Designing a nanobody against a Streptomyces DUF4352 domain-containing protein

Target sequence: MTRELEGGGKAVHTLRSVIDPAEMKPGELGPLLEGGSWAALELSFENVGEKDIEERPLHRAAVGPREGEKPLGTTATDFEPVQGPALPQVVRLKPGESVEGFLVMEVGRPGPVFGTVTYSPGRSGDIVWQVD

Starting nanobody, numbered sequentially along the chain: QVQLVESGGGLVQAGGSLRLSCAASRRTFSVIAYAWFRQAPGKEREFVAKIRALSGSTTYGDSVKGRFTISRDKGKNTVYLQMDSLKPEDTAVYYCAAITETISGNFLYYQIYWGQGTQVTVSS

A model of the two together, with the target as the first chain:
């Protein structure tokens, strides 16, 4: 399921897909938690405003079983799922520009199926997607 | 920040052994795992082994299971890779990695610190 929310400044943030469990490209590091697995969030960012934007998505996303509960999973840099490339560590978009890619995180097992994805673009407050 | 220095690489005959070392910088950080990777010319980086810092549990890539052993010395912040029964296909640059868990506000993320690599060449 994918929902679209507009976050900070004049950017559109879209959760295009959630992959759980995610398969990593060959030769990537396996999960670090005992019983853990990888999950991948496919995100897109579009600048619909008149100012340049800059976001650092790797430190701004979390997953959780329900809104307001402690986040689950730990994001990881330099990891890509088989479906495509990771988001850049820094997203810089001029007006009208867009980017999409994956954000990878480790989730523990057995754990609750996570029901939310949270992204915090900064001062504009959090974007929360419900995920079945 | 973690800085890593690998050593122990070199030239060895097939069937031989080498022991790689990876020394972390004098500063100690909350490293949650150490790992070894390798990359041969024209190939993608390949996972070799990891060791979890707290539990000591180990995981190996399929191509090295039964031949390689990862270990660490907690007192010296040093990680080792014992490589036995070496084959020419083990020829690669071997990289040490340290994985840290960082908390920034309400967010958790892993950072991976890489060494510069040490060459291992296995002649037939």
């Amino acid at each position: 399921m994918t929902r679209e929310l507009e976050g900070g400044g004049k950017a559109v943030h879209t959760l295009r897909s959630v992959i759980d469990p995610a398969e990593m490209k060959p030769g990537e590091l396996g999960p670090l938690l005992e019983g853990g697995s990888w999950a991948a969030l496919e995100l897109s960012f579009e600048n619909v405003g008149e100012k340049d934007i800059e976001e650092r998505p790797l430190h701004r996303a979390a997953v959780g079983p329900r809104e307001g509960e402690k986040p689950l999973g730990t994001t990881a840099t330099d990891f890509e799922p088989v479906q495509g490339p990771a988001l850049p560590q820094v997203v810089r978009l001029k007006p009208g520009e867009s980017v999409e890619g994956f954000l990878v995180m480790e989730v523990g097992r057995p754990g609750p199926v996570f029901g939310t994805v949270t992204y915090s673009p900064g001062r504009s407050g959090d974007i929360v997607w419900q995920v079945d | 920040q973690v800085q890593l220095v690998e050593s122990g690489g070199g030239l060895v005959q097939a069937g031989g052994s080498l022991r790689l070392s990876c020394a972390a910088s004098r500063r100690t950080f909350s490293v949650i795992a150490y790992a070894w990777f390798r990359q041969a010319p024209g190939k993608e980086r390949e996972f070799v082994a990891k060791i979890r810092a707290l539990s000591g549990s180990t995981t190996y890539g399929d191509s090295v299971k039964g031949r390689f052993t990862i270990s660490r010395d907690k007192g010296k912040n040093t990680v080792y890779l014992q490589m036995d029964s070496l084959k020419p296909e083990d020829t690669a640059v071997y990289y040490c990695a340290a994985i840290t868990e960082t908390i920034s506000g309400n967010f958790l993320y892993y950072q991976i610190y890489w060494g510069q690599g040490t060459q291992v060449t296995v002649s037939s």

All structures and binding changes here are computational predictions, unconfirmed by measurement.

Q: Does A35M/K50W/L108I improve binding, or is it a liability?

A: It's a major predicted liability. In the parent, Lys50 hydrogen-bonds to the target's Gly30 and Pro31 backbone, Leu108 rests on target Thr74, and Ala35 grazes target Leu29. The variant has no reliable pose, but bulky tryptophan plausibly fails to replace lysine's flexible hydrogen-bond donor.

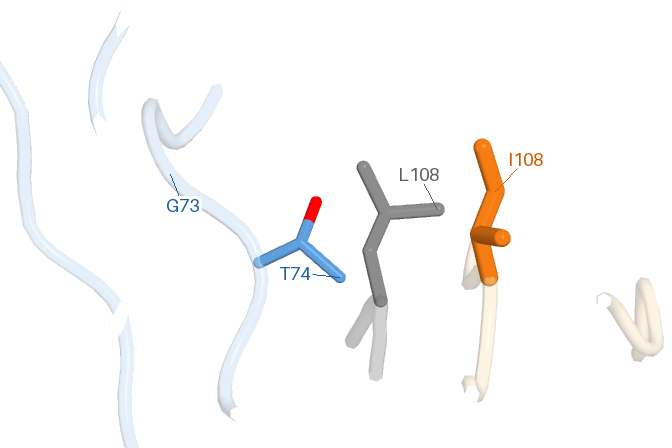
L108I overlaid on the parent's pose near target Gly73 and Thr74, with the old side chain gray, the new orange and target residues blue. Here and below, any dashes link polar atoms that lie close in one sampled model; the discussion ignores those that don't recur across predictions.

Q: Is L108P/I112L affinity-enhancing, affinity-reducing or affinity-neutral?

A: Affinity-reducing, by prediction, with no dependable pose. The parent's Leu108 pairs backbone to backbone with target Thr75, and Ile112 meets target Phe79. Proline lacks an amide hydrogen and restricts the backbone, so it may disrupt that pairing.

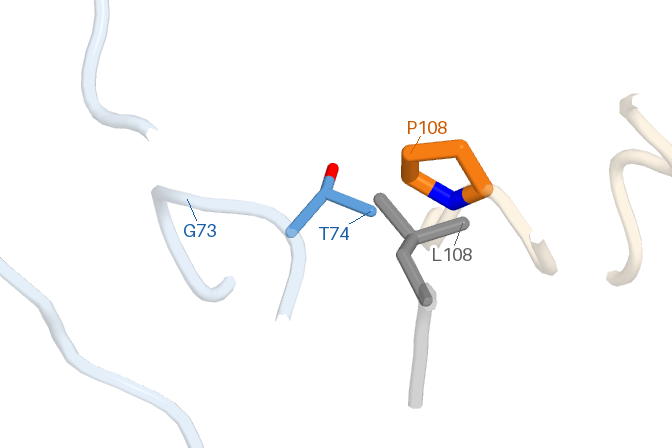
L108P overlaid on the parent's pose near target Gly73 and Thr74.

Q: Does binding get worse or better with F107W/Y109I?

A: Worse, the model predicts. The parent's Phe107 lies against target His59, Arg60, Ala61, Ala62 and Ser120, and Tyr109 against target His59 and Thr75. Enlarging one ring and removing the other may spoil the fit, though the variant's placement is uncertain.

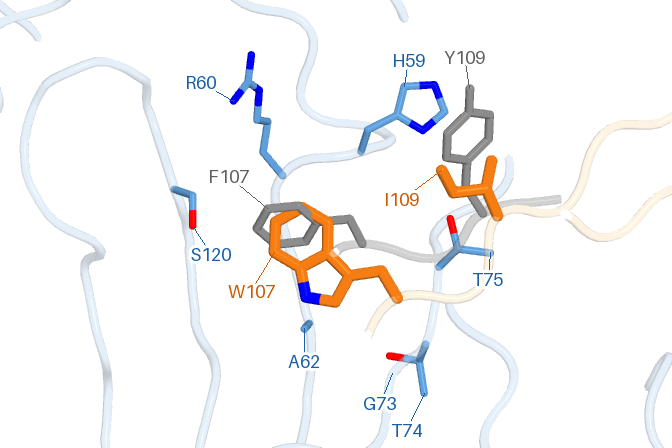
F107W/Y109I among target His59, Arg60, Ala62, Thr75 and Ser120.

Q: Any binding benefit from F29S/S104D?

A: Yes, a predicted benefit, and this becomes the parent. Position 29, in CDR1, has no lasting target contact before or after. Ser104 in CDR3 had none either, but Asp104 forms a salt bridge with target Arg60, the likeliest source of the gain.

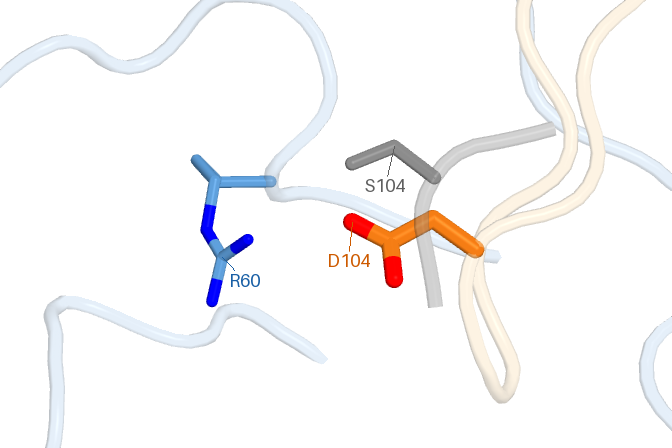
S104D beside target Arg60.

Q: Would R52V/F107Q loosen the nanobody's grip?

A: Yes, its predicted grip loosens sharply, leaving no trustworthy pose. The parent's Arg52, in CDR2, hydrogen-bonds to the target's Pro31 and Leu32 backbone and pairs with target Glu34. Valine's side chain can do neither, and glutamine gives up Phe107's broad nonpolar face. Either loss could be responsible.

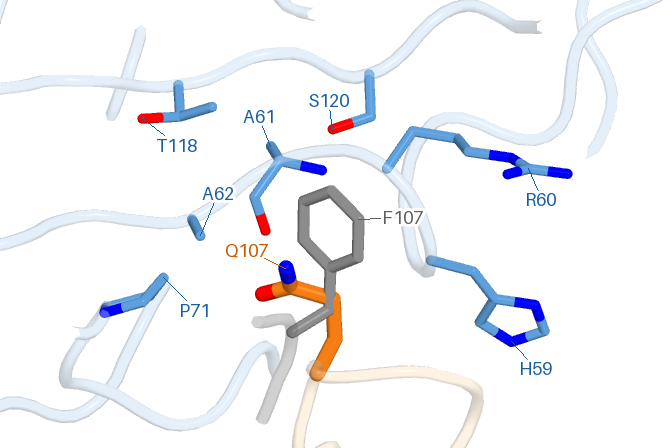
F107Q near target His59, Arg60, Ala61, Ala62 and Ser120.

Q: Does R52G/I99L/F107N/L108Q help binding or hinder it?

A: It's a severe predicted liability, and no convincing pose emerges. Arg52's polar reach and Phe107's ring disappear again. The mutations also reshape Ile99, which sits on target Leu29 and Leu32, and make Leu108 polar beside target Thr74. Their effects cannot be separated.

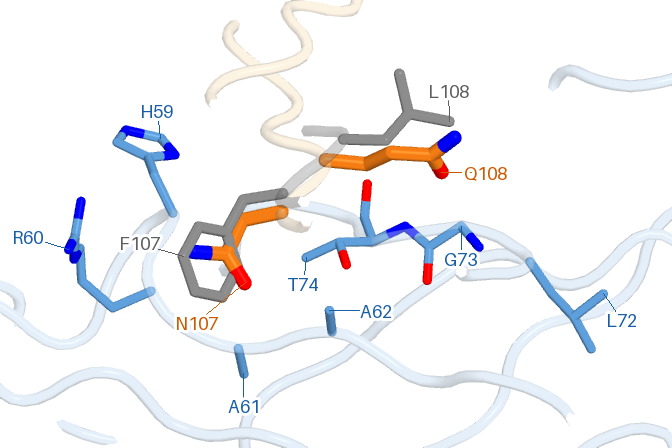
L108Q/F107N overlaid on the parent's pose near target His59, Arg60 and Thr74.

Q: How would you categorise E101L/L108K/I112V?

A: Affinity-enhancing in the model, so all three carry forward. Leu101 brushes target Thr75, where Glu101 had no stable contact, and Val112 keeps Ile112's contact with target Phe79. Lys108 shifts one residue along the target, lying on Thr75 and pairing with the Ala76 backbone, which the binder's Tyr110 now bonds to as well. Some contact with target Glu34 is lost. Better seating of CDR3, or less negative charge facing an acidic target, could explain the gain.

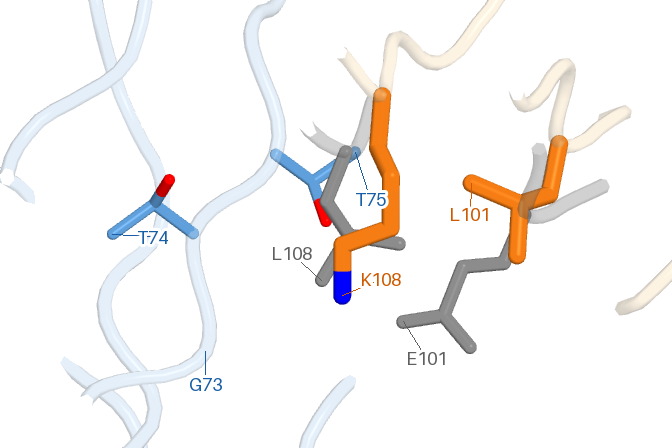
L108K/E101L near target Gly73, Thr74 and Thr75.

Q: Is binding better or worse with I32V/S57N?

A: Most likely neither, by prediction, so the parent stays. Position 32 in CDR1 only skims target Leu32 as isoleucine or valine, and position 57 in CDR2 holds no consistent contact as serine or asparagine. Conservative swaps at the rim seem to matter little.

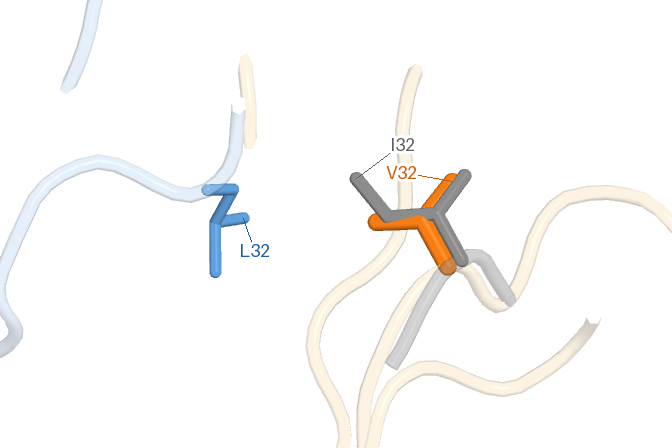
I32V beside target Leu32.

Q: Is anything gained from K108R/Y110M?

A: No, it's a predicted liability. Arg108 reproduces lysine's contacts. Met110 keeps the backbone pairing but loses tyrosine's packing against target Leu32 and Glu106 and its hydrogen bond to Glu106. The missing ring and hydroxyl are the likelier cause, though binder Phe47 and Ile99 also slip off target Leu29.

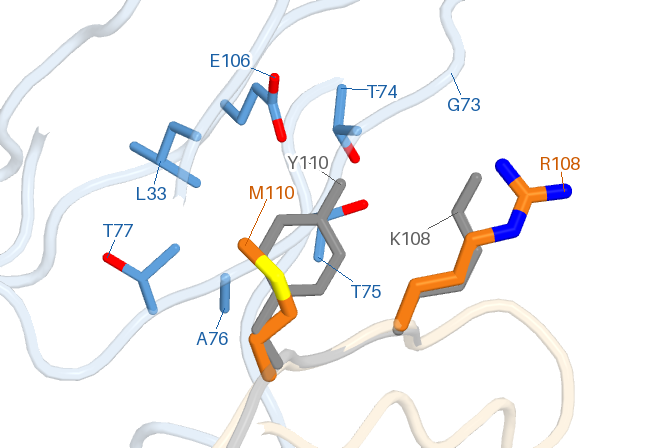
Y110M/K108R near target Thr75, Ala76, Thr77 and Glu106.

Q: If F107W/K108N were made, would it lose grip?

A: Yes, its grip is expected to loosen. Trp107 covers most of phenylalanine's patch but loses target His59, while Asn108 moves the backbone pairing from target Ala76 to Thr75. Binder Asp104 also loses its salt bridge to target Arg60, perhaps because the larger ring displaces the loop.

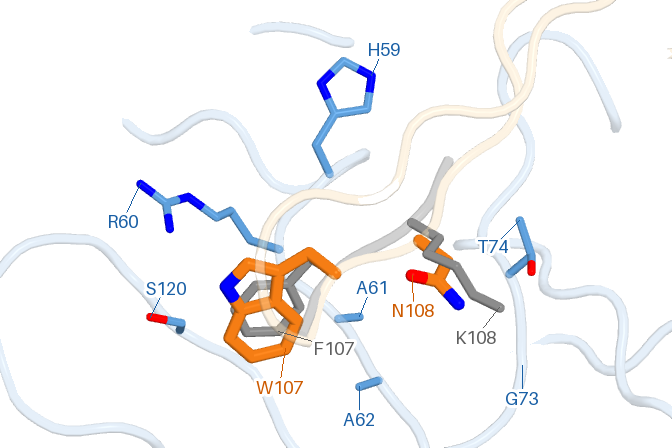
F107W/K108N among target His59, Arg60, Ala62, Thr74 and Ser120.

Q: Is I32V/T102R/I103R/D104T an improvement or a liability?

A: It improves predicted binding and becomes the parent. Val32 still just reaches target Leu32, and positions 102 and 103 have no persistent contacts before or after. Thr104 gives up the salt bridge and merely grazes target His59 and Arg60, while the binder's framework Phe47 gains packing and a backbone hydrogen bond at target Gly27. The mutated residues' contacts don't explain the gain, though added positive charge may suit this acidic target.

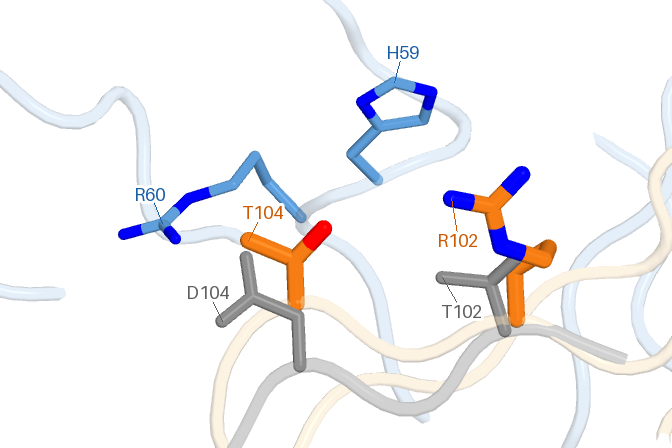
D104T/T102R near target His59 and Arg60.

Q: Does S57L/Y109V enhance affinity, reduce it or leave it alone?

A: It reduces computed affinity. Leu57 loses serine's faint contact with target Glu34. Val109 touches the same target residues as tyrosine, Leu58, His59 and Ala76, but presumably covers them less fully. Binder Thr104 gains a hydrogen bond to target His59, and Phe47 loses its bond to target Gly27.

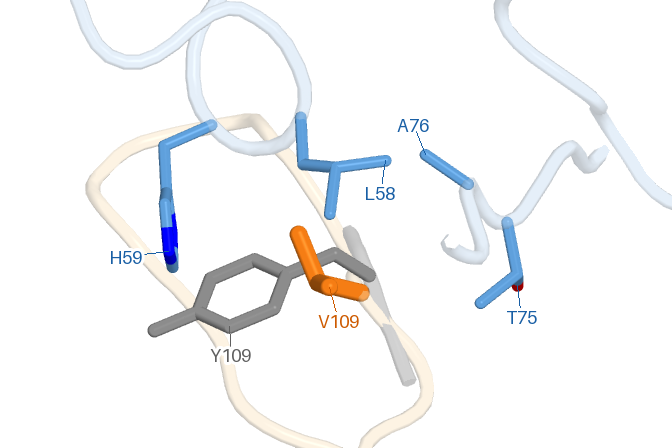
Y109V near target Leu58, His59, Thr75 and Ala76.

Q: Which way does binding go with R52T/Y109L?

A: The prediction is worse. Thr52 appears too short to replace arginine's hydrogen bonds to the target's Pro31 and Leu32 backbone. Leu109 keeps tyrosine's neighbours but offers no aromatic face to target His59. Either change could contribute.

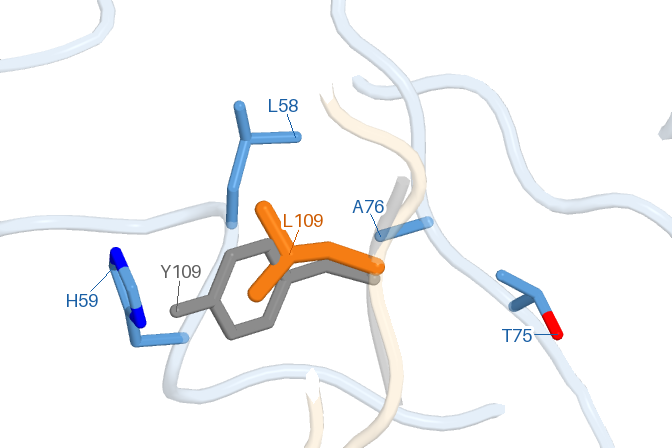
Y109L near target Leu58, His59, Thr75 and Ala76.

Q: Does A33P/T104D bring any binding benefit?

A: Yes, a predicted benefit, and both mutations are kept. Pro33 in CDR1 touches target Leu32 as lightly as alanine did. Asp104 restores the salt bridge to target Arg60 and hydrogen-bonds to target His59, while binder Phe47 trades target Gly27 for Pro26. Round 11 may therefore have improved despite losing the aspartate, although proline's share here is unknown.

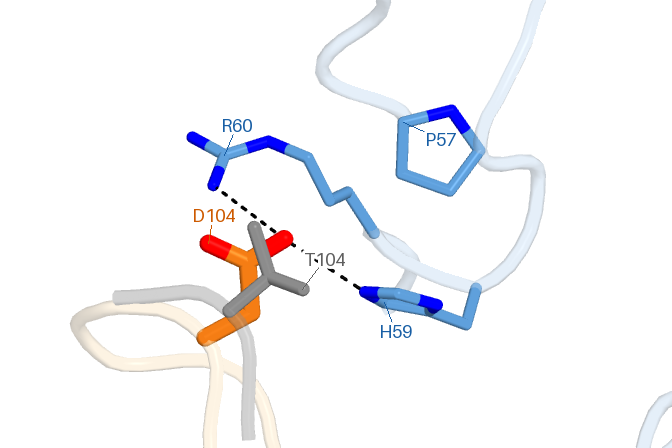
T104D near target Pro57, His59 and Arg60.

Q: Would D104T/F107Q/Y109I lose grip on the target?

A: Yes, the modelled grip weakens greatly, with no credible pose. The parent's Asp104, Phe107 and Tyr109 together cover the target stretch from His59 to Ala62. Thr104 was tolerated earlier, so losing both rings is the stronger suspect.

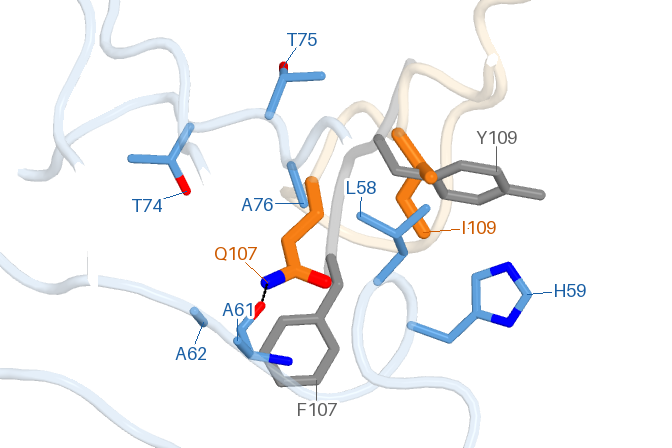
F107Q/Y109I among target His59, Ala61, Ala62 and Thr75.

Q: Does F107L/V112A improve binding or harm it?

A: It's a large predicted liability. Leu107 only skims target His59, Ala61 and Ala62, losing phenylalanine's hold on Arg60 and Ser120. Ala112 loses valine's contact with target Phe79 and hardly reaches Asp78. Both remain nonpolar, which suggests that size and shape matter too.

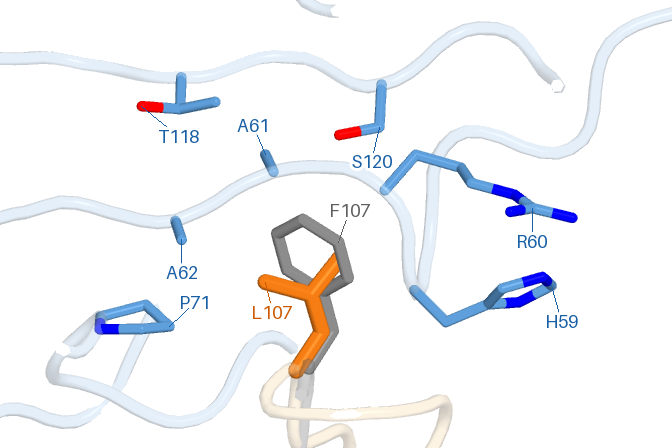
F107L near target His59, Arg60, Ala61, Ala62 and Ser120.

Q: What category fits R52L/D104W?

A: Affinity-reducing, as computed. Leu52 loses arginine's contacts with the target's Leu32 backbone and Glu34. Trp104 still leans on target His59 but forfeits the hydrogen bond and the Arg60 salt bridge. Nonpolar bulk seems a poor substitute for these charged groups, even with a new salt bridge from binder Arg45 to target Glu28.

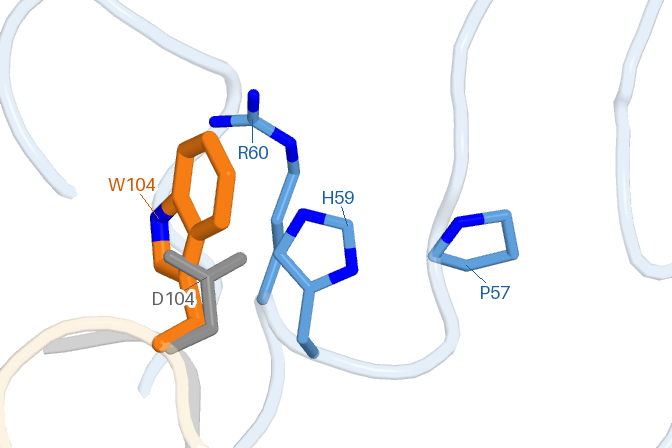
D104W near target Pro57, His59 and Arg60.

The best design comes from round 14 and carries F29S/I32V/A33P/E101L/T102R/I103R/S104D/L108K/I112V. It is predicted to bind far better than the start, with moderate confidence in its interface.

Final sequence: QVQLVESGGGLVQAGGSLRLSCAASRRTSSVVPYAWFRQAPGKEREFVAKIRALSGSTTYGDSVKGRFTISRDKGKNTVYLQMDSLKPEDTAVYYCAAITLRRDGNFKYYQVYWGQGTQVTVSS

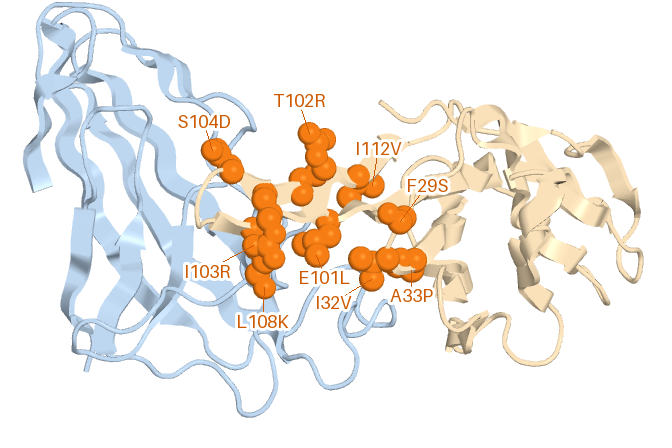
The final complex, with the target pale blue, the binder pale orange and side chains that differ from the start as orange spheres.

What does this target want? Mutations always came in groups, so each preference is an inference. In CDR3, the predictions favor Phe107 across target Arg60 to Ala62 and Ser120, Tyr109 against target His59, and Tyr110 reaching target Leu32 and Glu106. They favor Asp104 opposite target Arg60, a residue such as Lys108 that can pair with the target backbone around Thr75, and valine or isoleucine at 112 against target Phe79.

Along the target loop from Pro26 to Glu34, they favor the long hydrogen-bond donors Lys50 and Arg52, supported by nonpolar packing from binder Phe37, Phe47 and Ile99. Binder positions 32 and 57 tolerate conservative swaps, and 102 and 103 accept arginine.

The predictions argue against replacing the rings at binder positions 107, 109 and 110, even with tryptophan at 107. They also disfavor removing the charge at 50 or 52, and placing tryptophan at 104, proline at 108 or alanine at 112.